A lone tryptophan, set on a strand beside a helix, marked this site on a Dabb family protein from Aliagarivorans. The helix offered a stripe of hydrophobic side chains, with acidic residues at one end and mixed charges at the other. Facing it was a 70-residue minibinder built from two helices. Every structure and binding outcome described here was predicted, with no experimental measurement behind it.

The target sequence was: MTPQAPPRIRHVLFIRFKPEVEFDQIVAVMLEFLELRRRIAGIEAVEWGSNNSPEGLDKGYTHVVEVTFIDEQARDAYLPHPEHECFKTLFVPLLDDIIVMDFNLPS

The starting binder was: NEEEEEKIIKELRKLLVVMRIVRKAKKKLKKELEKNGDGKDSEELEKEIKVLEKIMEDLKVIFENLMRKL

A model of the two together, with the target as the first chain:
Amino acid sequence: MTPQAPPRIRHVLFIRFKPEVEFDQIVAVMLEFLELRRRIAGIEAVEWGSNNSPEGLDKGYTHVVEVTFIDEQARDAYLPHPEHECFKTLFVPLLDDIIVMDFNLPS
Amino acid sequence: NEEEEEKIIKELRKLLVVMRIVRKAKKKLKKELEKNGDGKDSEELEKEIKVLEKIMEDLKVIFENLMRKL
Repeated sequence: MTPQAPPRIRHVLFIRFKPEVEFDQIVAVMLEFLELRRRIAGIEAVEWGSNNSPEGLDKGYTHVVEVTFIDEQARDAYLPHPEHECFKTLFVPLLDDIIVMDFNLPS
Repeated sequence: NEEEEEKIIKELRKLLVVMRIVRKAKKKLKKELEKNGDGKDSEELEKEIKVLEKIMEDLKVIFENLMRKL
């Protein structure tokens, strides 16, 4: 009997930055986001991009970040992790609004 | 491939330093423009600000090209 691996978790952030936030500030925080992969165990990938949807349905959100965790335990450890808390001191003050959704990746 | 990713991130951090310098210079010139209003130096300040804006746009292109390598 072969045990199945637990599902990976996709953690998705839809971001609207404050209007006064400039491009270099966005770059700075996104580089720190990428570095979390090296600082916190269990992060498989950090990917991000600028919204380029043409449909007019984005409600003003300008950026997306996707974090892929190896499993639920890794996501749960990430949330209170000291490096994540440190990162939030840089990230949260730049936000006008954020939507966060997590889901299991299909096997 | 971690070595290549580290090298690209190092280049992105250098680019960030330059972007920050350009932003600070632009902010300083915008404050000077506000003090002068429509004074005799306003046209020169506006030209300098536009140069910095063009430099920032060029830096964005370089940033996007580096990000594609990640």

On the binder's first helix, Leu12, Leu16 and Met19 lay along the target's helix from Leu31 back to Phe23. Binder Glu5, Glu6, Arg13 and Arg23 flanked them with salt bridges. From the second helix, Lys60, Phe63 and Met67 covered the patch formed by target Phe23, Val27 and Trp48. A script chose the replacements, and each variant was built from and compared with the best design so far, the incumbent.

The first variant changed binder arginine 23 to tyrosine. The arginine had rested against target Glu22 and Asp24, forming a salt bridge with the latter. With the incumbent as reference, predicted affinity decreased. The tyrosine kept Glu22 but lost Asp24, suggesting that a neutral ring was a poor substitute for a positive charge at this acidic end.

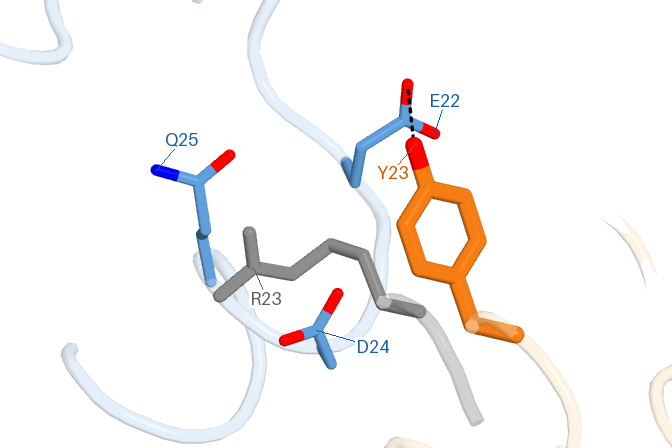
Arginine 23 to tyrosine near target Glu22, Asp24 and Gln25, with the old side chain gray, the new one orange and target residues blue. In every panel, a dashed line is a polar contact in that particular model; the text counts only contacts that most of the models share.

Binder methionine 19 to arginine replaced a side chain that lay against target Phe23 and Asp24. It yielded a looser binder in the prediction. Arg19 formed a salt bridge with Asp24 but left Phe23, and binder Arg23 lost its packing on target Glu22 and Asp24. The new charge pair probably did not repay the lost packing.

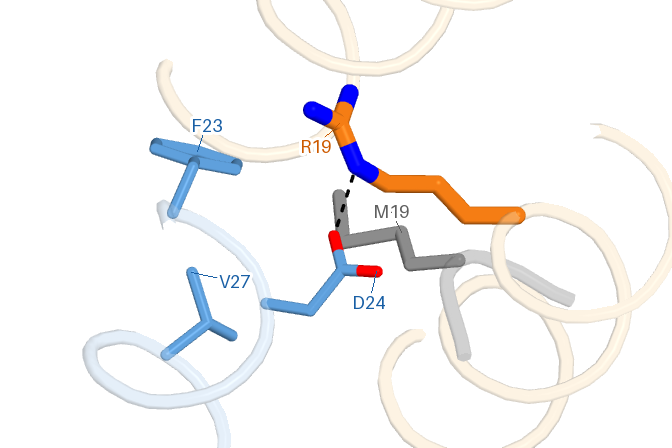
Methionine 19 to arginine, with target Phe23, Asp24 and Val27.

On the binder's second helix, lysine 60 to glutamate came with methionine 67 to leucine. The old residues had touched target Phe23 and Trp48, respectively. This variant probably bound worse, according to the model. Both new residues kept those partners, although binder Phe63 lost contact with Trp48. Neither replacement could be blamed individually.

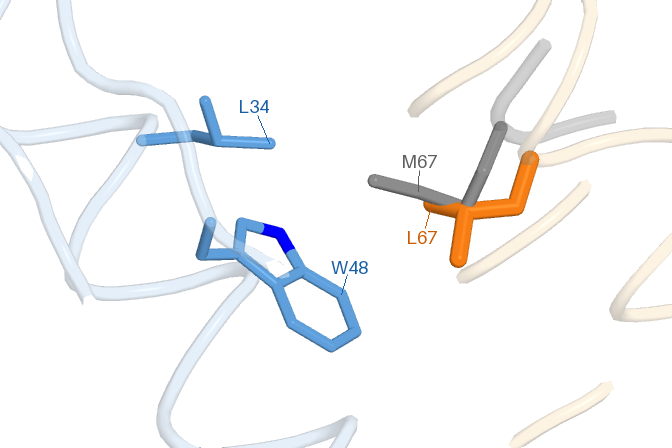
Methionine 67 to leucine, with target Leu34 and Trp48.

The next variant changed binder leucine 12, which leaned on target Leu31, to aspartate. Its computed affinity matched the incumbent's, and the starting design stayed. Asp12 still touched Leu31. A charge beside a hydrophobic residue is usually costly, and the contacts did not explain why this one was tolerated.

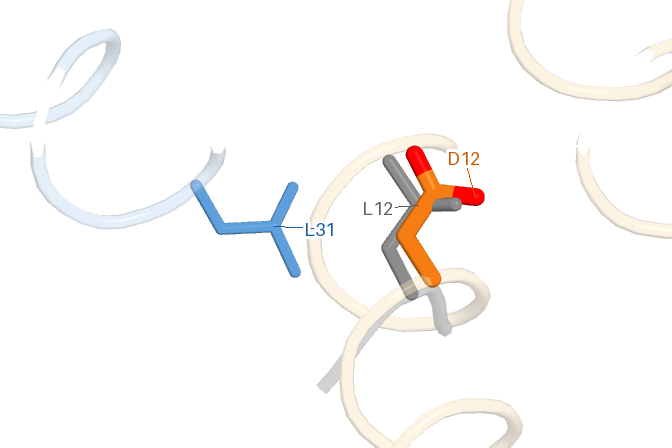
Leucine 12 to aspartate, with target Leu31.

Binder phenylalanine 63 to isoleucine removed a ring that had contacted target Phe23, Val27 and Trp48. Once it was introduced, the design became a far tighter predicted binder and the new incumbent. Ile63 kept Phe23 and Val27 but gave up Trp48. Meanwhile binder Glu64 reached target Phe23, and binder Met67 reached target Val27 and Leu31. The smaller hydrophobic side chain may have let its neighbors settle against the target.

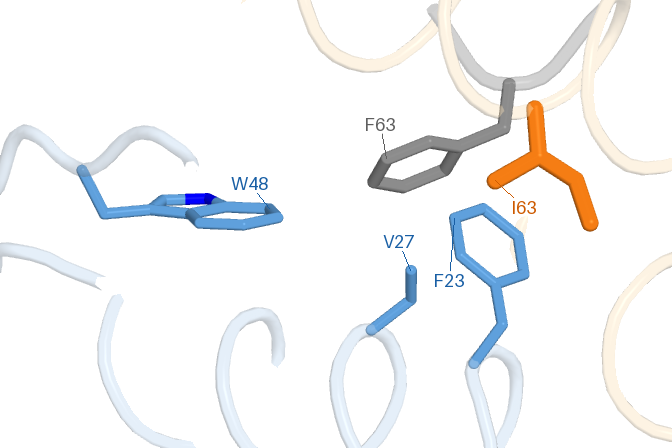
Phenylalanine 63 to isoleucine, with target Phe23, Val27 and Trp48.

With Ile63 carried forward, binder arginine 23 to tyrosine was paired with lysine 60 to phenylalanine. The arginine had touched target Glu22 and formed a salt bridge with Asp24, while the lysine lay on target Phe23. Modelled affinity fell sharply relative to the incumbent. Tyr23 hydrogen-bonded to Glu22, and Phe60 stayed on Phe23. The missing salt bridge was again a plausible cause, though Phe60 may have contributed.

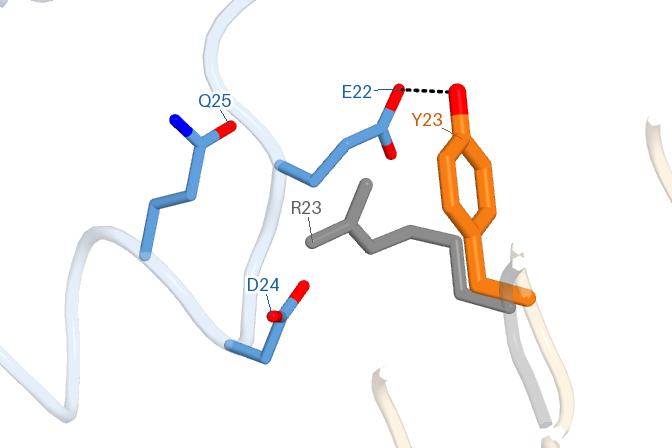
Arginine 23 to tyrosine, with target Glu22, Asp24 and Gln25.

Binder isoleucine 9 to valine shortened a residue that only grazed target Leu34, Glu35 and Arg38. It yielded a binder predicted to be equivalent to the incumbent and was not kept. Val9 brushed target Leu31 and Glu35, so there was probably little packing to lose.

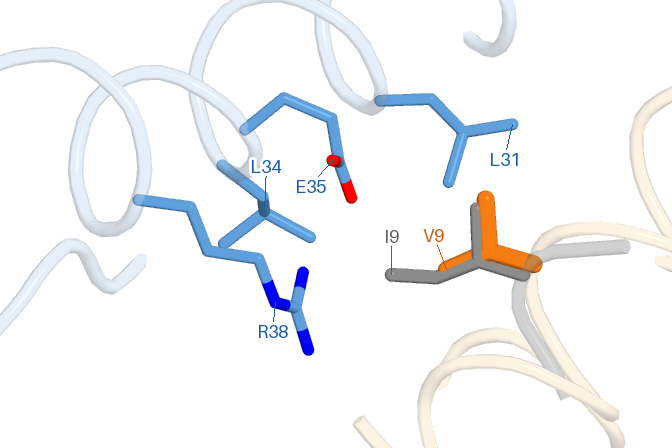
Isoleucine 9 to valine, with target Leu31, Leu34, Glu35 and Arg38.

Another variant combined binder glutamate 6 to arginine with leucine 12 to arginine. The glutamate had formed a salt bridge with target Arg38, and the leucine had rested on target Leu31. By prediction, this variant probably bound far worse. It could not be placed reliably on the target, so its contacts were unknown. Repulsion near Arg38 and a long, charged side chain crowding Leu31 were both possible causes.

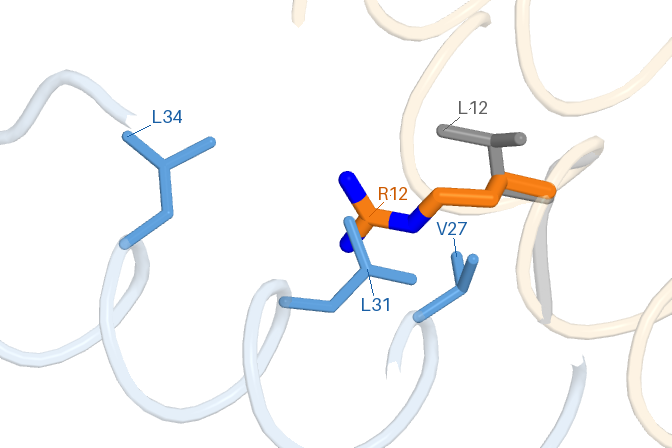
Leucine 12 to arginine, with the variant overlaid on the earlier design's pose beside target Val27, Leu31 and Leu34.

Binder arginine 13 to histidine came with glutamate 64 to aspartate. The arginine had formed a salt bridge with target Glu32 while lying near target Arg39, and the glutamate had touched target Phe23. Expected affinity was level with that of the incumbent, which stayed. His13 only skimmed target Leu31, and Asp64 scarcely reached Phe23. Relief from repulsion by Arg39 may have offset the losses.

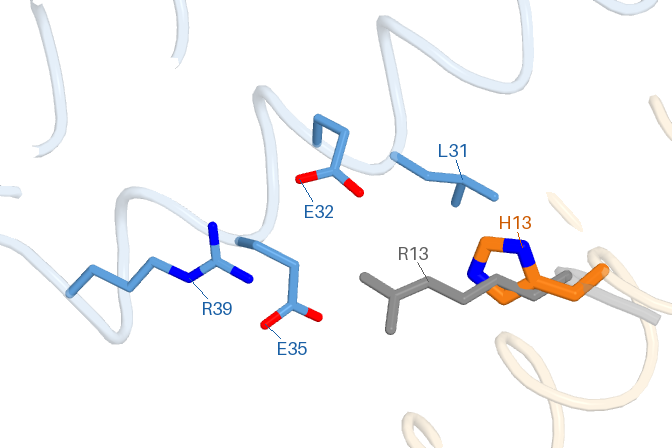
Arginine 13 to histidine, with target Leu31, Glu32, Glu35 and Arg39.

Binder leucine 12 to tyrosine put a ring where the leucine had met target Leu31. With this replacement, the design became a much weaker binder in the model. Tyr12 touched target Val27 and Leu31 and hydrogen-bonded to the Val27 backbone. However, binder Leu16, Glu64 and Met67 lost target Asp24, Phe23 and Val27, respectively. The bulky ring seemed to disturb the wider fit, despite some gains by other first-helix residues.

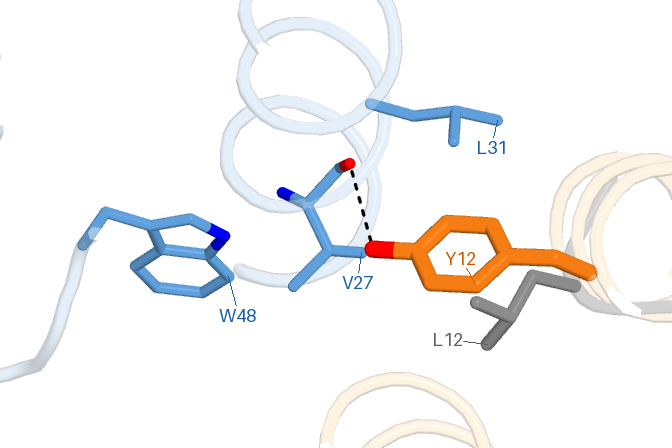
Leucine 12 to tyrosine, with target Val27, Leu31 and Trp48.

Binder serine 42 to aspartate altered a second-helix position with no lasting target contact. Predicted affinity was maintained, and the incumbent stood. The aspartate also made no stable contact, presumably lying too far away for its charge to matter.

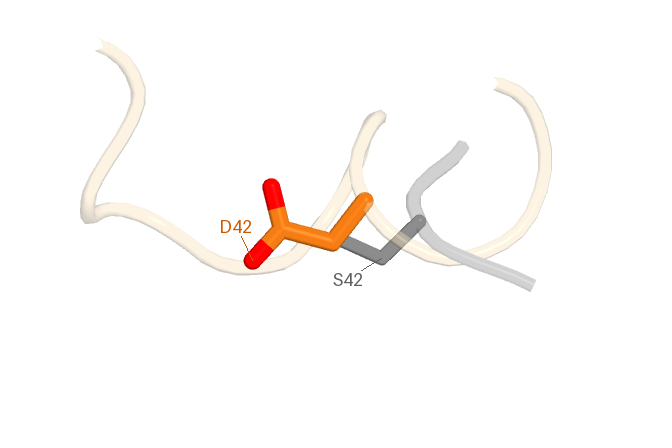
Serine 42 to aspartate, with no target residue near enough to draw.

Binder isoleucine 9 to valine returned alongside lysine 60 to arginine. The isoleucine had lightly touched target Leu34, Glu35 and Arg38, and the lysine had lain against target Phe23. The pair yielded a binder computed to be on a par with the incumbent and was not adopted. Val9 now packed against target Leu31, and Arg60 kept Phe23. Both replacements preserved side-chain character, which probably explained the tie.

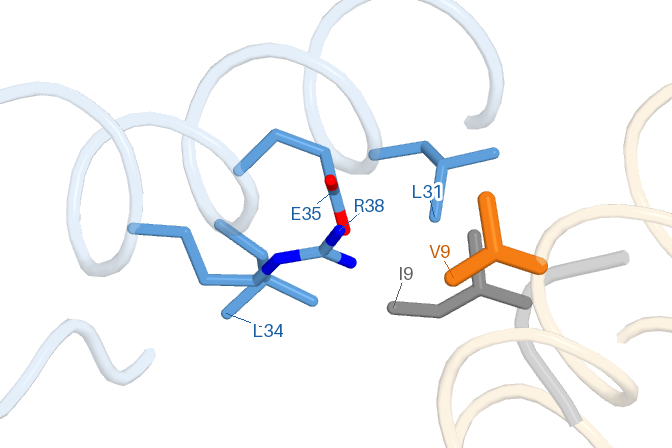
Isoleucine 9 to valine, with target Leu31, Leu34, Glu35 and Arg38.

Binder glutamate 6 to lysine reversed the charge of a residue salt-bridged to target Arg38. In the prediction, the variant probably bound about equally, leaving the incumbent in place. Lys6 still lay against Arg38 despite their like charges. The bridge thus seemed to be worth little, which shifted suspicion toward position 12 in the earlier double-arginine variant.

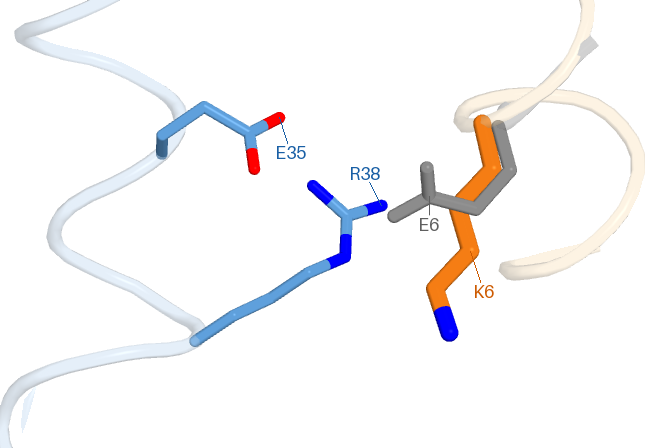
Glutamate 6 to lysine, with target Glu35 and Arg38.

The next variant changed binder isoleucine 63, seated on target Phe23 and Val27, to tryptophan. Predicted affinity decreased greatly relative to the incumbent. Trp63 kept both partners and added target Leu31 and Trp48, but binder Glu64 and Met67 lost the contacts they had gained with isoleucine. Like phenylalanine, the large ring probably propped its neighbors away, even while touching more of the target itself.

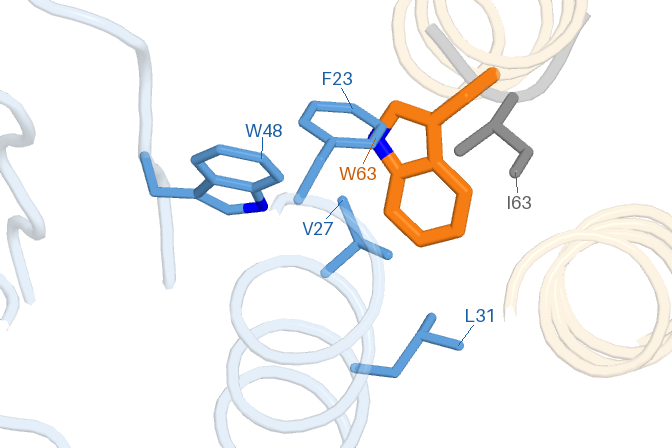
Isoleucine 63 to tryptophan, with target Phe23, Val27, Leu31 and Trp48.

Binder glutamate 2 to aspartate shortened a residue in glancing contact with target Arg38. Once it was introduced, the modelled binding became neither tighter nor weaker, and the glutamate stayed. Asp2 kept the same charge and the same faint contact, so the target probably saw little difference.

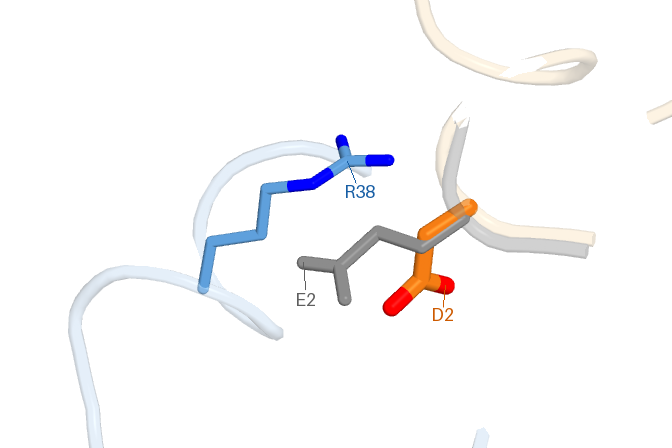
Glutamate 2 to aspartate, with target Arg38.

Binder glutamate 6 to proline again replaced the side chain that lay against target Arg38 and paired with its charge. Computed affinity held at about the incumbent's level, and the variant was set aside. Pro6 made no persistent target contact, further evidence that the bridge was dispensable. Proline often disrupts helices, but may have been tolerated this near the start of one.

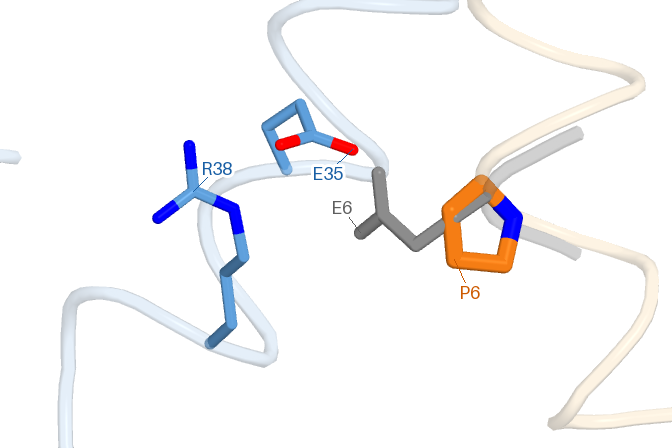
Glutamate 6 to proline, with target Glu35 and Arg38.

Binder methionine 67 to glutamate placed a charge where the methionine had touched target Val27, Leu31 and Trp48. It yielded a tighter predicted binder, which became the incumbent. Glu67 stayed against Val27 and hydrogen-bonded to Trp48, whose ring NH is a natural donor for a carboxylate. Binder Ile9, Arg13 and Leu70 also gained packing on target Leu34, Leu31 and Trp48, respectively. The hydrogen bond and this extra packing plausibly accounted for the gain.

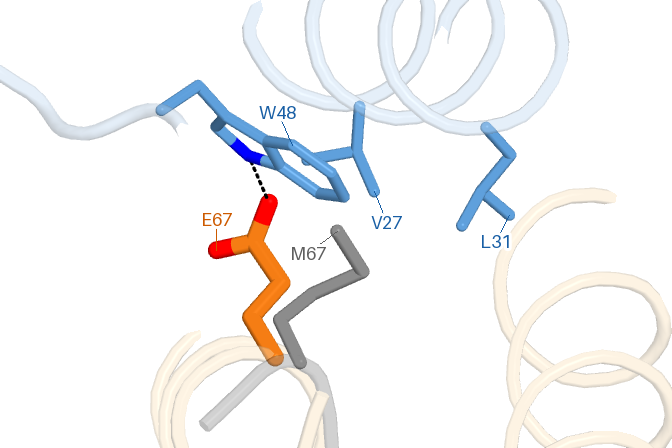
Methionine 67 to glutamate, with target Val27, Leu31 and Trp48.

On the binder carrying Ile63 and Glu67, glutamate 32 to isoleucine was combined with methionine 56 to tyrosine. Neither old residue had made sustained contact with the target. The variant probably bound better, by prediction, and both replacements were kept. Ile32 remained out of steady contact, whereas Tyr56 packed against target Phe23 and Asp24, hydrogen-bonding to the backbone of both and to the Asp24 side chain. Binder Arg23 added packing on target Asp24 and Gln25, and binder Lys26 formed a salt bridge with target Glu22. These contacts suggested a role for the tyrosine, but no variant separated it from Ile32.

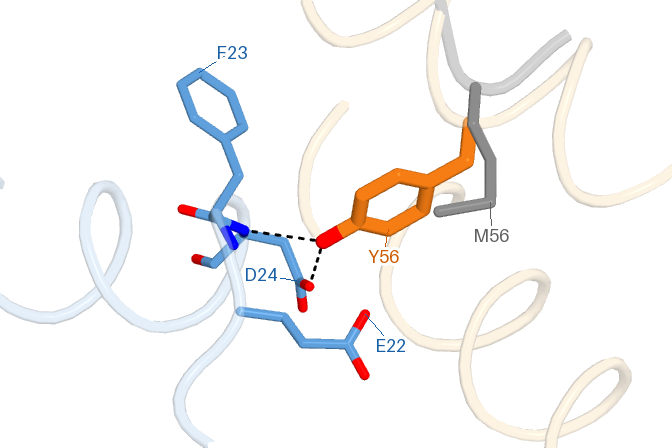
Methionine 56 to tyrosine, with target Glu22, Phe23 and Asp24.

That variant was the best overall, differing from the start by Ile32, Tyr56, Ile63 and Glu67. It was predicted to bind far better than the starting design, and its interface was modelled with confidence.

Its sequence was: NEEEEEKIIKELRKLLVVMRIVRKAKKKLKKILEKNGDGKDSEELEKEIKVLEKIYEDLKVIIENLERKL

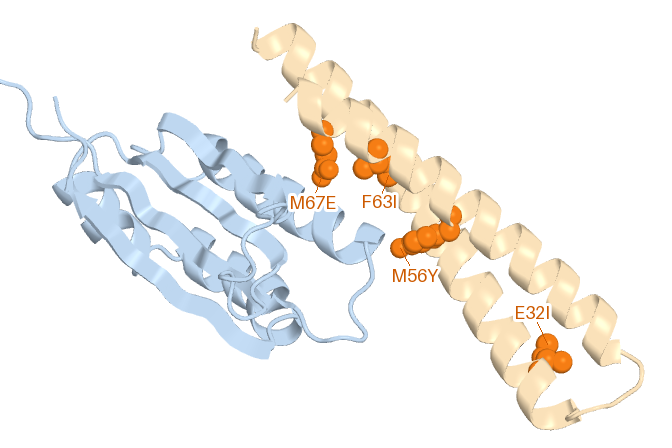
The whole final complex, with the target pale blue, the binder pale orange and the side chains that differ from the start as orange spheres.

Taken together, the predictions favored moderately sized side chains over the target's hydrophobic stripe. The clearest case was binder position 63, where isoleucine against target Phe23 and Val27 did far better than phenylalanine or tryptophan. Binder position 12, opposite target Leu31, accepted leucine or, in the starting design, aspartate, but fared badly with tyrosine. Binder Met19 was preferred to arginine, and Leu16 sat in the middle of the interface, though it was never varied.

Around that core, the predictions favored specific polar partners: glutamate at binder position 67 to accept a hydrogen bond from target Trp48, and arginine at position 23 to pair with target Asp24. They also favored a hydrogen-bonding tyrosine at binder position 56, tested only together with Ile32. Charge pairing with target Arg38 appeared to matter little. The things to avoid were aromatic bulk at binder positions 12 and 63, probably arginine at 12 as well, trading the packing at 19 for a charge, and giving up the positive charge at 23.